# Side-chain chemistry of a minibinder against an NlpC/P60 family protein

The binder covered a patch of loops and short helices on an NlpC/P60 family protein from Bacillales, a surface of mixed polar and aromatic residues. The starting minibinder, 78 residues long, met it with three helices and the loop joining the last two.

Target sequence: MKQQLILRMTFITTITFLITIDYNKAASAEEIDFTSDELRETAQQYLNIPYVWGGTTTSGFDCSGYVIKVFSDLGIDLPRTTSLLYEVGESVTKDQLQPGDLVFFNTLGNGVSHVGIYFGNGQFIHSQSDYGVSVTDLDDPKYWGARYIGAKRIANVGNVLQTVNGTTAES

Starting binder: EEETEEEYYKRLFKELYKKFAKLLRELIKKEPNLTDKEYYEKHKKLAKENGLGESYKNVDSDDFSELLDEIKEELKKQ

Predicted complex (target, then binder):
Amino acid sequence: MKQQLILRMTFITTITFLITIDYNKAASAEEIDFTSDELRETAQQYLNIPYVWGGTTTSGFDCSGYVIKVFSDLGIDLPRTTSLLYEVGESVTKDQLQPGDLVFFNTLGNGVSHVGIYFGNGQFIHSQSDYGVSVTDLDDPKYWGARYIGAKRIANVGNVLQTVNGTTAES
Amino acid sequence: EEETEEEYYKRLFKELYKKFAKLLRELIKKEPNLTDKEYYEKHKKLAKENGLGESYKNVDSDDFSELLDEIKEELKKQ
């Protein structure tokens, strides 16, 4: 009687230990703030909201106001201005862009003056003066590509593959 | 090597900035007591009238305000 219970408790304890080891290994893996799908869903809900001077709400956004709203919805508080946004995070080269990276442009001619969110597939989402919140090609040679300055990574954005790999091994 | 389309528009943008900045200096001299938003809207209109509309749009409001402060300081030194 007790021998069967002891064997069952030992087996359960061994399985719980193995599950706990795997769980702790996953917990020690690189943390993500949100997935790329969560980013896209959050950012897209504001499409076509007009550009408004100093705007930070669904009544209208300026460039940095839109970015701050999206990341605030995702649980990350960012500084208000484009210049301050360019000071945060780690620099990312164009060939290493991932969804959620901030992309910066010179639209005034004197330095950083516009910001958007890299959306994947060579596109970014941003609040622009004529079209409001919209998706635009990063490499447009006539305007955006010619004005591109650089990118900053300010969040650990996961995807389905990274989440699974974070449980098994570091990539 | 021949200039790429992107290189052409980069050079064009730099040339257009000089005109853009000149219009803003002239506006500040003519109307020194506007709000930052009033300067933005008036300058945006002037830029369109002078064929600079593409360079002027898509400017974050805080970055325009910083440029405006820089130019005002520049003008005080003259």
């Amino acid at each position: 009687m007790k021998q069967q219970l002891i064997l069952r408790m030992t087996f359960i304890t061994t399985i719980t230990f193995l599950i706990t080891i795997d769980y702790n290994k996953a917990a020690s893996a690189e943390e993500i703030d949100f997935t790329s799908d969560e980013l896209r869903e959050t950012a897209q809900q504001y499409l076509n909201i007009p550009y408004v001077w100093g705007g930070t709400t669904t009544s209208g956004f300026d460039c940095s106001g839109y970015v701050i709203k999206v990341f605030s919805d995702l649980g990350i508080d960012l500084p208000r201005t484009t210049s301050l946004l360019y000071e945060v995070g780690e620099s990312v080269t164009k060939d290493q862009l991932q969804p959620g990276d901030l992309v910066f442009f010179n639209t005034l001619g004197n330095g950083v003056s516009h910001v958007g969110i890299y959306f994947g597939n060579g596109q970014f989402i941003h609040s622009q003066s004529d079209y409001g919140v919209s998706v635009t090609d990063l490499d447009d040679p006539k305007y955006w590509g010619a004005r591109y300055i650089g990118a900053k990574r300010i969040a650990n954005v996961g995807n389905v593959l990274q989440t699974v790999n974070g449980t098994t091994a570091e990539s | 090597e021949e200039e790429t389309e992107e290189e052409y528009y980069k050079r064009l943008f730099k040339e257009l900035y000089k005109k853009f900045a000149k219009l803003l200096r002239e506006l500040i001299k003519k109307e020194p007591n506007l709000t930052d938003k009033e300067y933005y809207e008036k300058h945006k209109k002037l830029a369109k009238e002078n064929g600079l509309g593409e360079s002027y749009k898509n400017v974050d409001s805080d970055d325009f305000s910083e440029l405006l402060d820089e130019i005002k300081e520049e003008l005080k030194k003259q």

All structures and effects described here were computed, and none was confirmed by experiment. Each mutant was made from the best design so far, called the working design, and compared with it. Edited positions always belong to the binder.

## 1. Positions 37 and 40

Together, K to Y at position 37 and Y to W at position 40 were predicted to strengthen binding greatly. Both helix 2 positions touched target W53 before and after, and binder Y56 gained contact with target L108. Broader aromatic surfaces probably suited the target's tryptophan. This mutant became the working design.

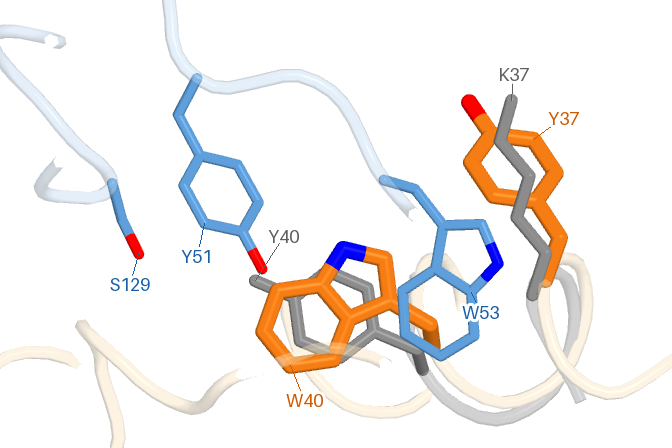
K to Y at 37 and Y to W at 40 near target Y51 and W53, with old side chains gray, new ones orange and target residues blue. In every panel, a dashed line is a polar contact in that particular model; the text goes by what most predictions agree on, which may be fewer bonds.

## 2. Positions 60 and 70

D to N at position 60 with E to D at position 70 was predicted to weaken binding severely, leaving no reliable pose. In the loop, binder D60 had hydrogen-bonded to target S64, T82 and the backbone of C63, whereas E70 in helix 3 only grazed target N110. Losing the loop carboxylate was the likelier cause, though it was not isolated.

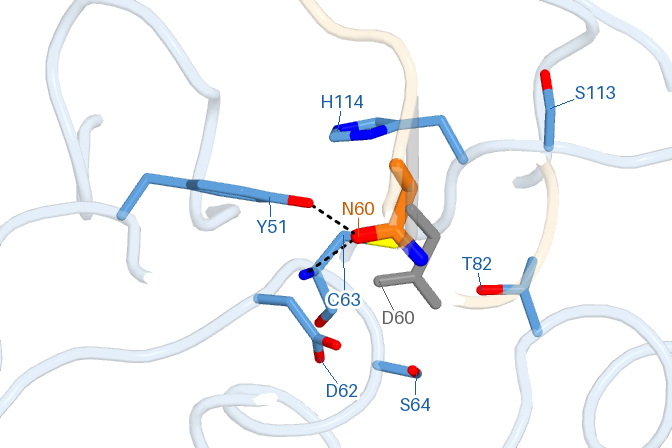
D to N at 60 near target C63, S64 and T82.

## 3. Position 60

Alone, D to V at position 60 was predicted to weaken binding sharply, and the binder could not be placed with confidence. Valine cannot accept side-chain hydrogen bonds. The pocket apparently favored aspartate despite the nearby negative charge of target D62.

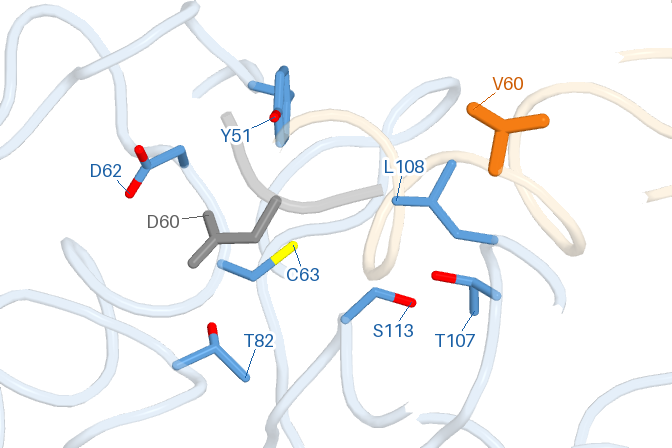
D to V at 60, laid onto the earlier design's pose, near target D62, C63 and T82.

## 4. Position 63

D to T at position 63 was predicted to strengthen binding. This helix 3 residue gave up a hydrogen bond to target S83 but stayed against S113, while binder D60 gained a bond to target Y51. Removing a charge near other acidic groups may have helped. The edit was carried forward.

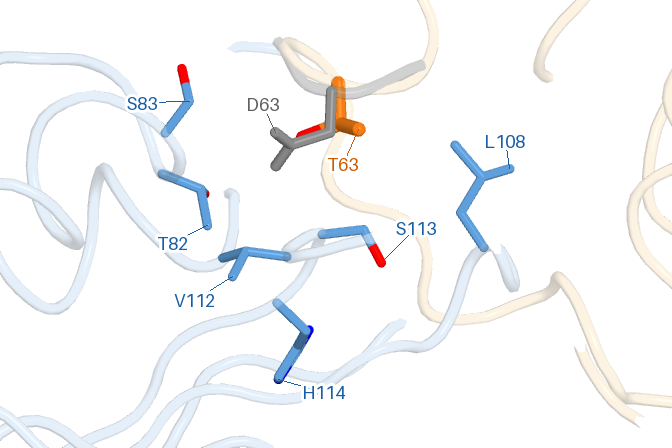
D to T at 63 near target S83 and S113.

## 5. Positions 13 and 67

A large predicted weakening of binding followed F to I at position 13 and L to N at position 67. No dependable pose emerged. Binder F13 in helix 1 had rested against target A146 and R147, and L67 in helix 3 against target L108. Either edit could have removed useful hydrophobic contact.

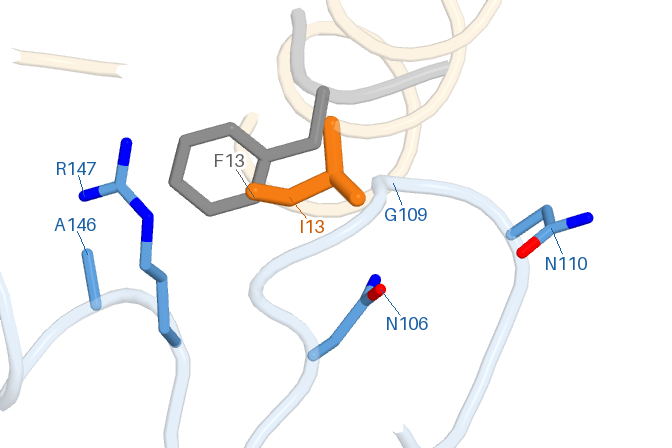
F to I at 13, laid onto the earlier design's pose, near target A146 and R147.

## 6. Positions 62 and 67

The combination of D to N at position 62 and L to F at position 67 was predicted to strengthen binding. Binder N62, in helix 3, kept the contacts with target T81 and T82 and added a hydrogen bond to S64. Binder F67 still met target L108. Less charge near target D62, fuller coverage of the leucine, or both could explain the gain. Both edits entered the working design.

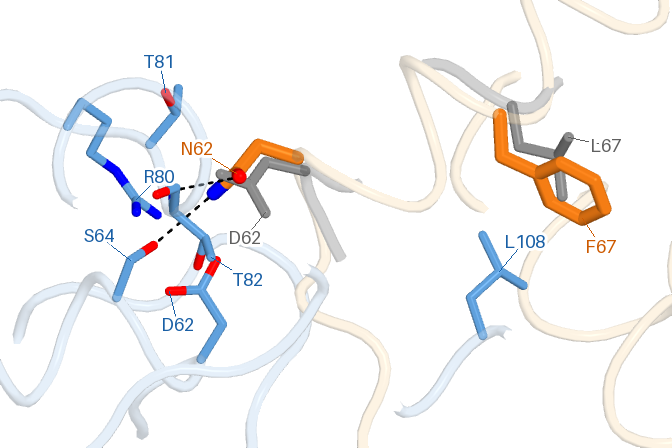
D to N at 62 and L to F at 67 near target S64, T81, T82 and L108.

## 7. Position 57

K to D at position 57 was predicted to weaken binding greatly. The loop lysine had formed a salt bridge with target D130 and lain against Y143. Aspartate lost both interactions and put a like charge beside D130, so repulsion probably replaced attraction. The edit was dropped.

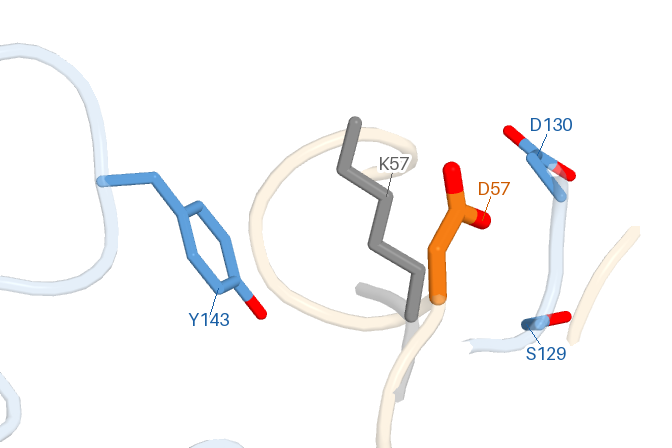
K to D at 57 near target D130 and Y143.

## 8. Positions 59 and 60

With V to E at position 59 and D to Y at position 60, binding was predicted to weaken drastically, and the pose became uncertain. Binder V59 had nestled against target T107 and L108, an unpromising place for a charge. Tyrosine presumably could not reproduce the compact hydrogen-bond network of binder D60.

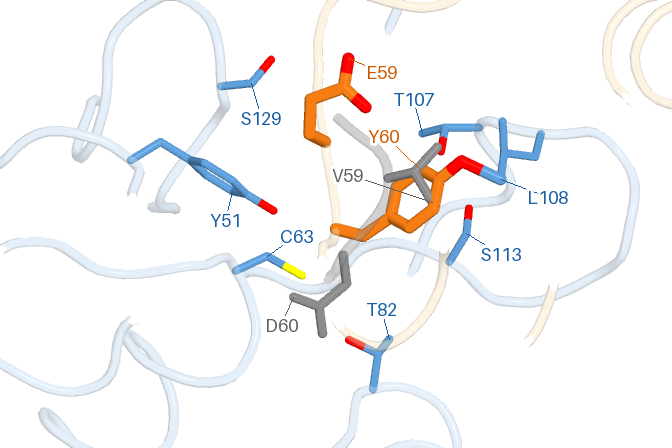
V to E at 59 and D to Y at 60 near target C63, T82, T107 and L108.

## 9. Positions 55 and 58

Two loop edits, S to A at position 55 and N to H at position 58, were predicted to weaken binding. Binder S55 had hardly engaged the target, and alanine gained a backbone bond to target Y143. Histidine touched more target residues than asparagine but lost the backbone-mediated bonds to H114 and S129, suggesting that precise polar fit mattered more than coverage.

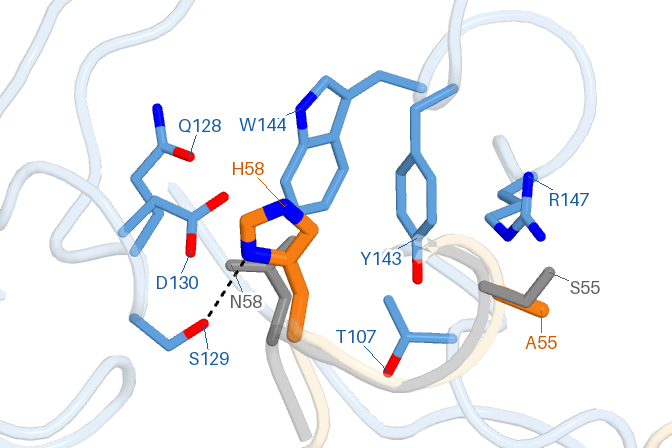
S to A at 55 and N to H at 58 near target T107, S129, Y143 and W144.

## 10. Positions 9 and 58

Y to W at position 9, paired with N to A at position 58, was also predicted to weaken binding. The helix 1 aromatic still touched target A146. Alanine lost the hydrogen bonds to target H114 and S129, and binder K57 lost its salt bridge, which points tentatively to the loop edit.

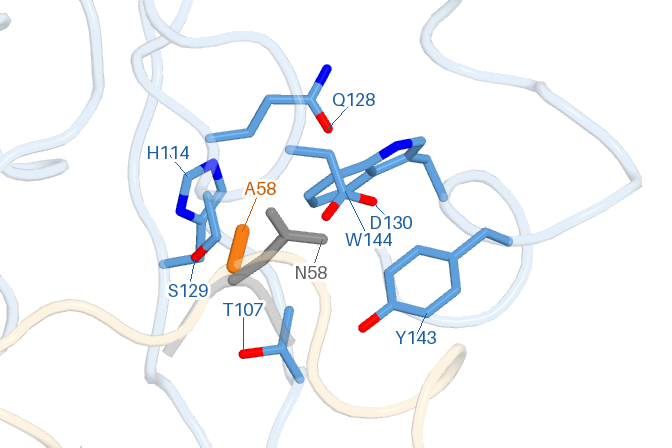
N to A at 58 near target H114, S129 and W144.

## 11. Position 61

S to A at position 61 was predicted to weaken binding substantially. At the start of helix 3, serine had hydrogen-bonded to target Y51, D62 and the backbone of G54. Alanine kept contact with target W53 and made a backbone bond to target D62, but these apparently could not replace the hydroxyl.

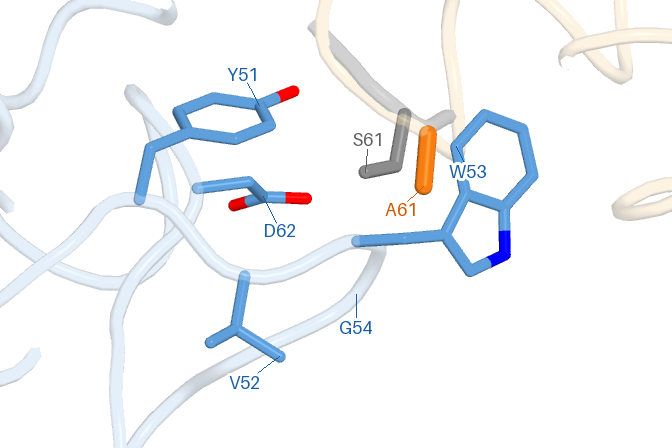
S to A at 61 near target Y51, W53, G54 and D62.

## 12. Positions 58 and 62

For N to L at position 58 with N to D at position 62, the prediction was much weaker binding. Leucine lost the hydrogen bonds to target H114 and S129. The restored aspartate lost the bond to target S64 and sat near the like charge of target D62. Binder D60 also lost its bond to target S64, so the disruption seemed to spread.

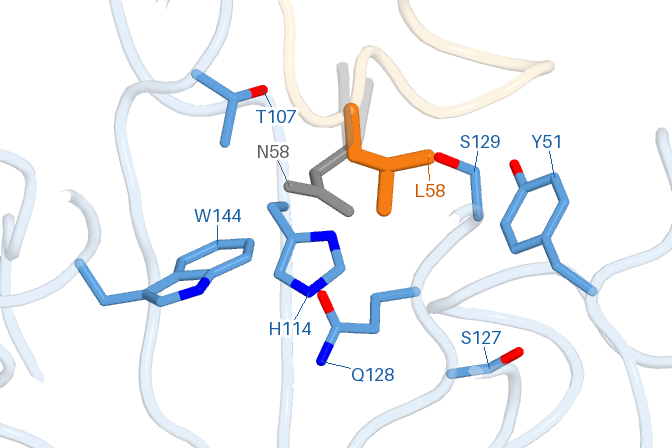
N to L at 58 near target T107, H114 and S129.

## 13. Positions 37 and 62

Y to E at position 37 and N to S at position 62 were jointly predicted to weaken binding. Glutamate still reached target W53 but offered no ring. Serine kept the contacts with target T81 and T82 but lost the bond to S64, perhaps being too short. Either change may have contributed.

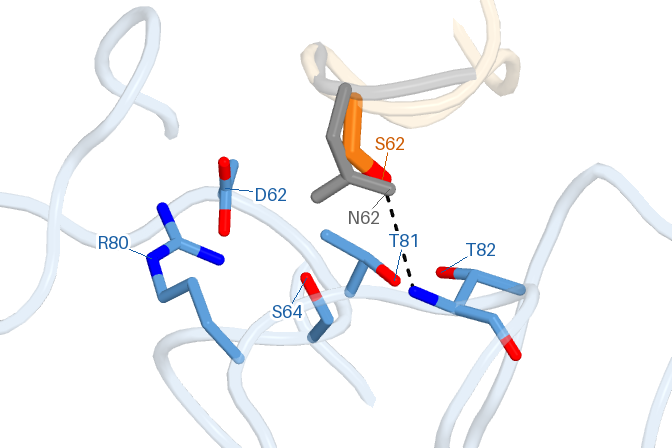
N to S at 62 near target S64, T81 and T82.

## 14. Positions 37 and 40

Binding was predicted to weaken greatly after Y to I at position 37 and W to I at position 40. Neither isoleucine held steady contact with the target, whereas both rings had met target W53 and the tryptophan had also reached Y51. Hydrophobicity alone seemed insufficient here.

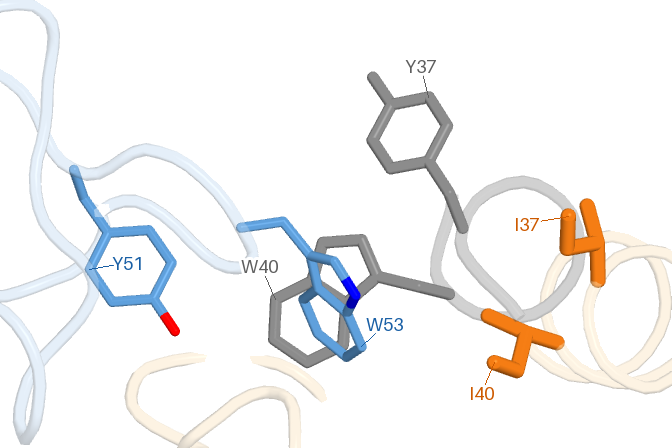
Y to I at 37 and W to I at 40 near target Y51 and W53.

## 15. Positions 37 and 40

Y to E at position 37 with W to I at position 40 was predicted to weaken binding severely. Both rings facing target W53 were gone, and no trustworthy pose remained, consistent with this patch anchoring helix 2.

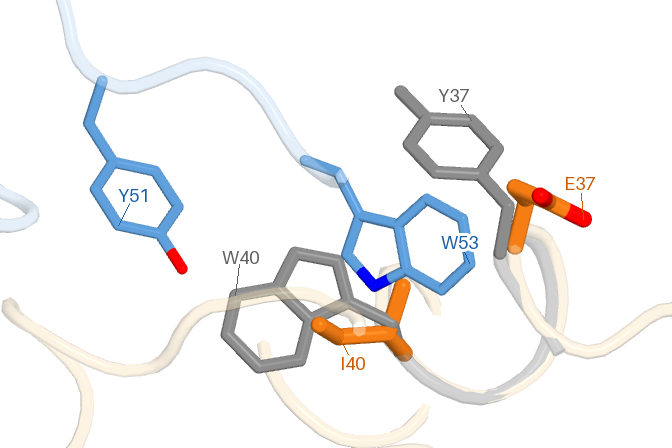
Y to E at 37 and W to I at 40, laid onto the earlier design's pose, near target Y51 and W53.

## 16. Positions 40 and 62

W to I at position 40 and N to S at position 62 were predicted to weaken binding by a wide margin. Isoleucine touched target W53 but lost Y51, and serine again missed target S64. Every mutant carrying I40 fared much worse, implicating the lost tryptophan, although that edit never appeared alone.

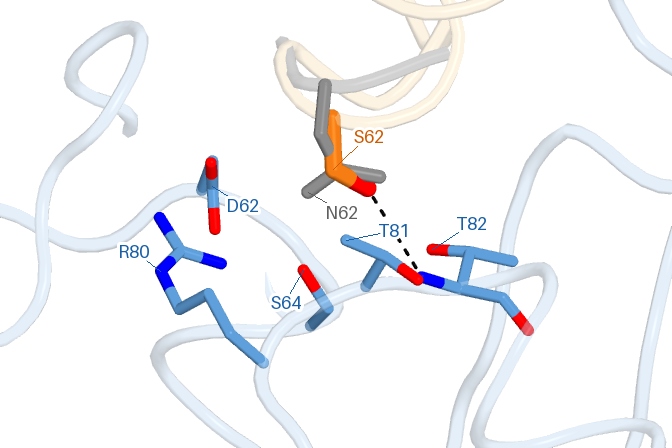
N to S at 62 near target S64, T81 and T82.

## What the target wants from a binder

The best design was mutant 6, which differed from the start at binder Y37, W40, N62, T63 and F67. Its modelled interface was confident, and its predicted binding was much stronger than the start's.

Final binder: EEETEEEYYKRLFKELYKKFAKLLRELIKKEPNLTDYEYWEKHKKLAKENGLGESYKNVDSNTFSEFLDEIKEELKKQ

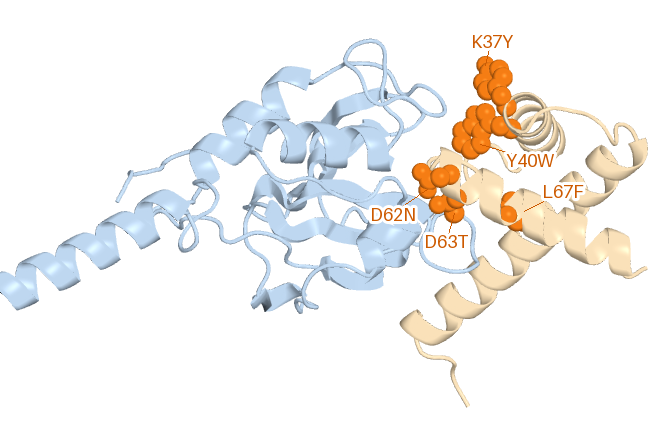
The final complex, with the target pale blue, the binder pale orange and the side chains that differ from the start as orange spheres.

The predictions favored a precise polar core at binder positions 57 to 62. It comprised a positive charge at 57 for target D130, asparagine at 58 for target S129, aspartate at 60 for target S64 and T82, and a serine hydroxyl at 61 for target Y51, G54 and D62. Neutral polar residues, asparagine at 62 and threonine at 63, were preferred next to these.

Around this core, the favored designs had aromatic rings at binder positions 37 and 40 against target W53, phenylalanine at 13 against target A146 and R147, and hydrophobic residues at 59 and 67 against target L108. These preferences came from paired edits and were less certain individually. The predictions argued against acids at 57, 62 or 63, against replacing N58, D60 or S61, and against trading the helix 2 rings for aliphatic or charged side chains.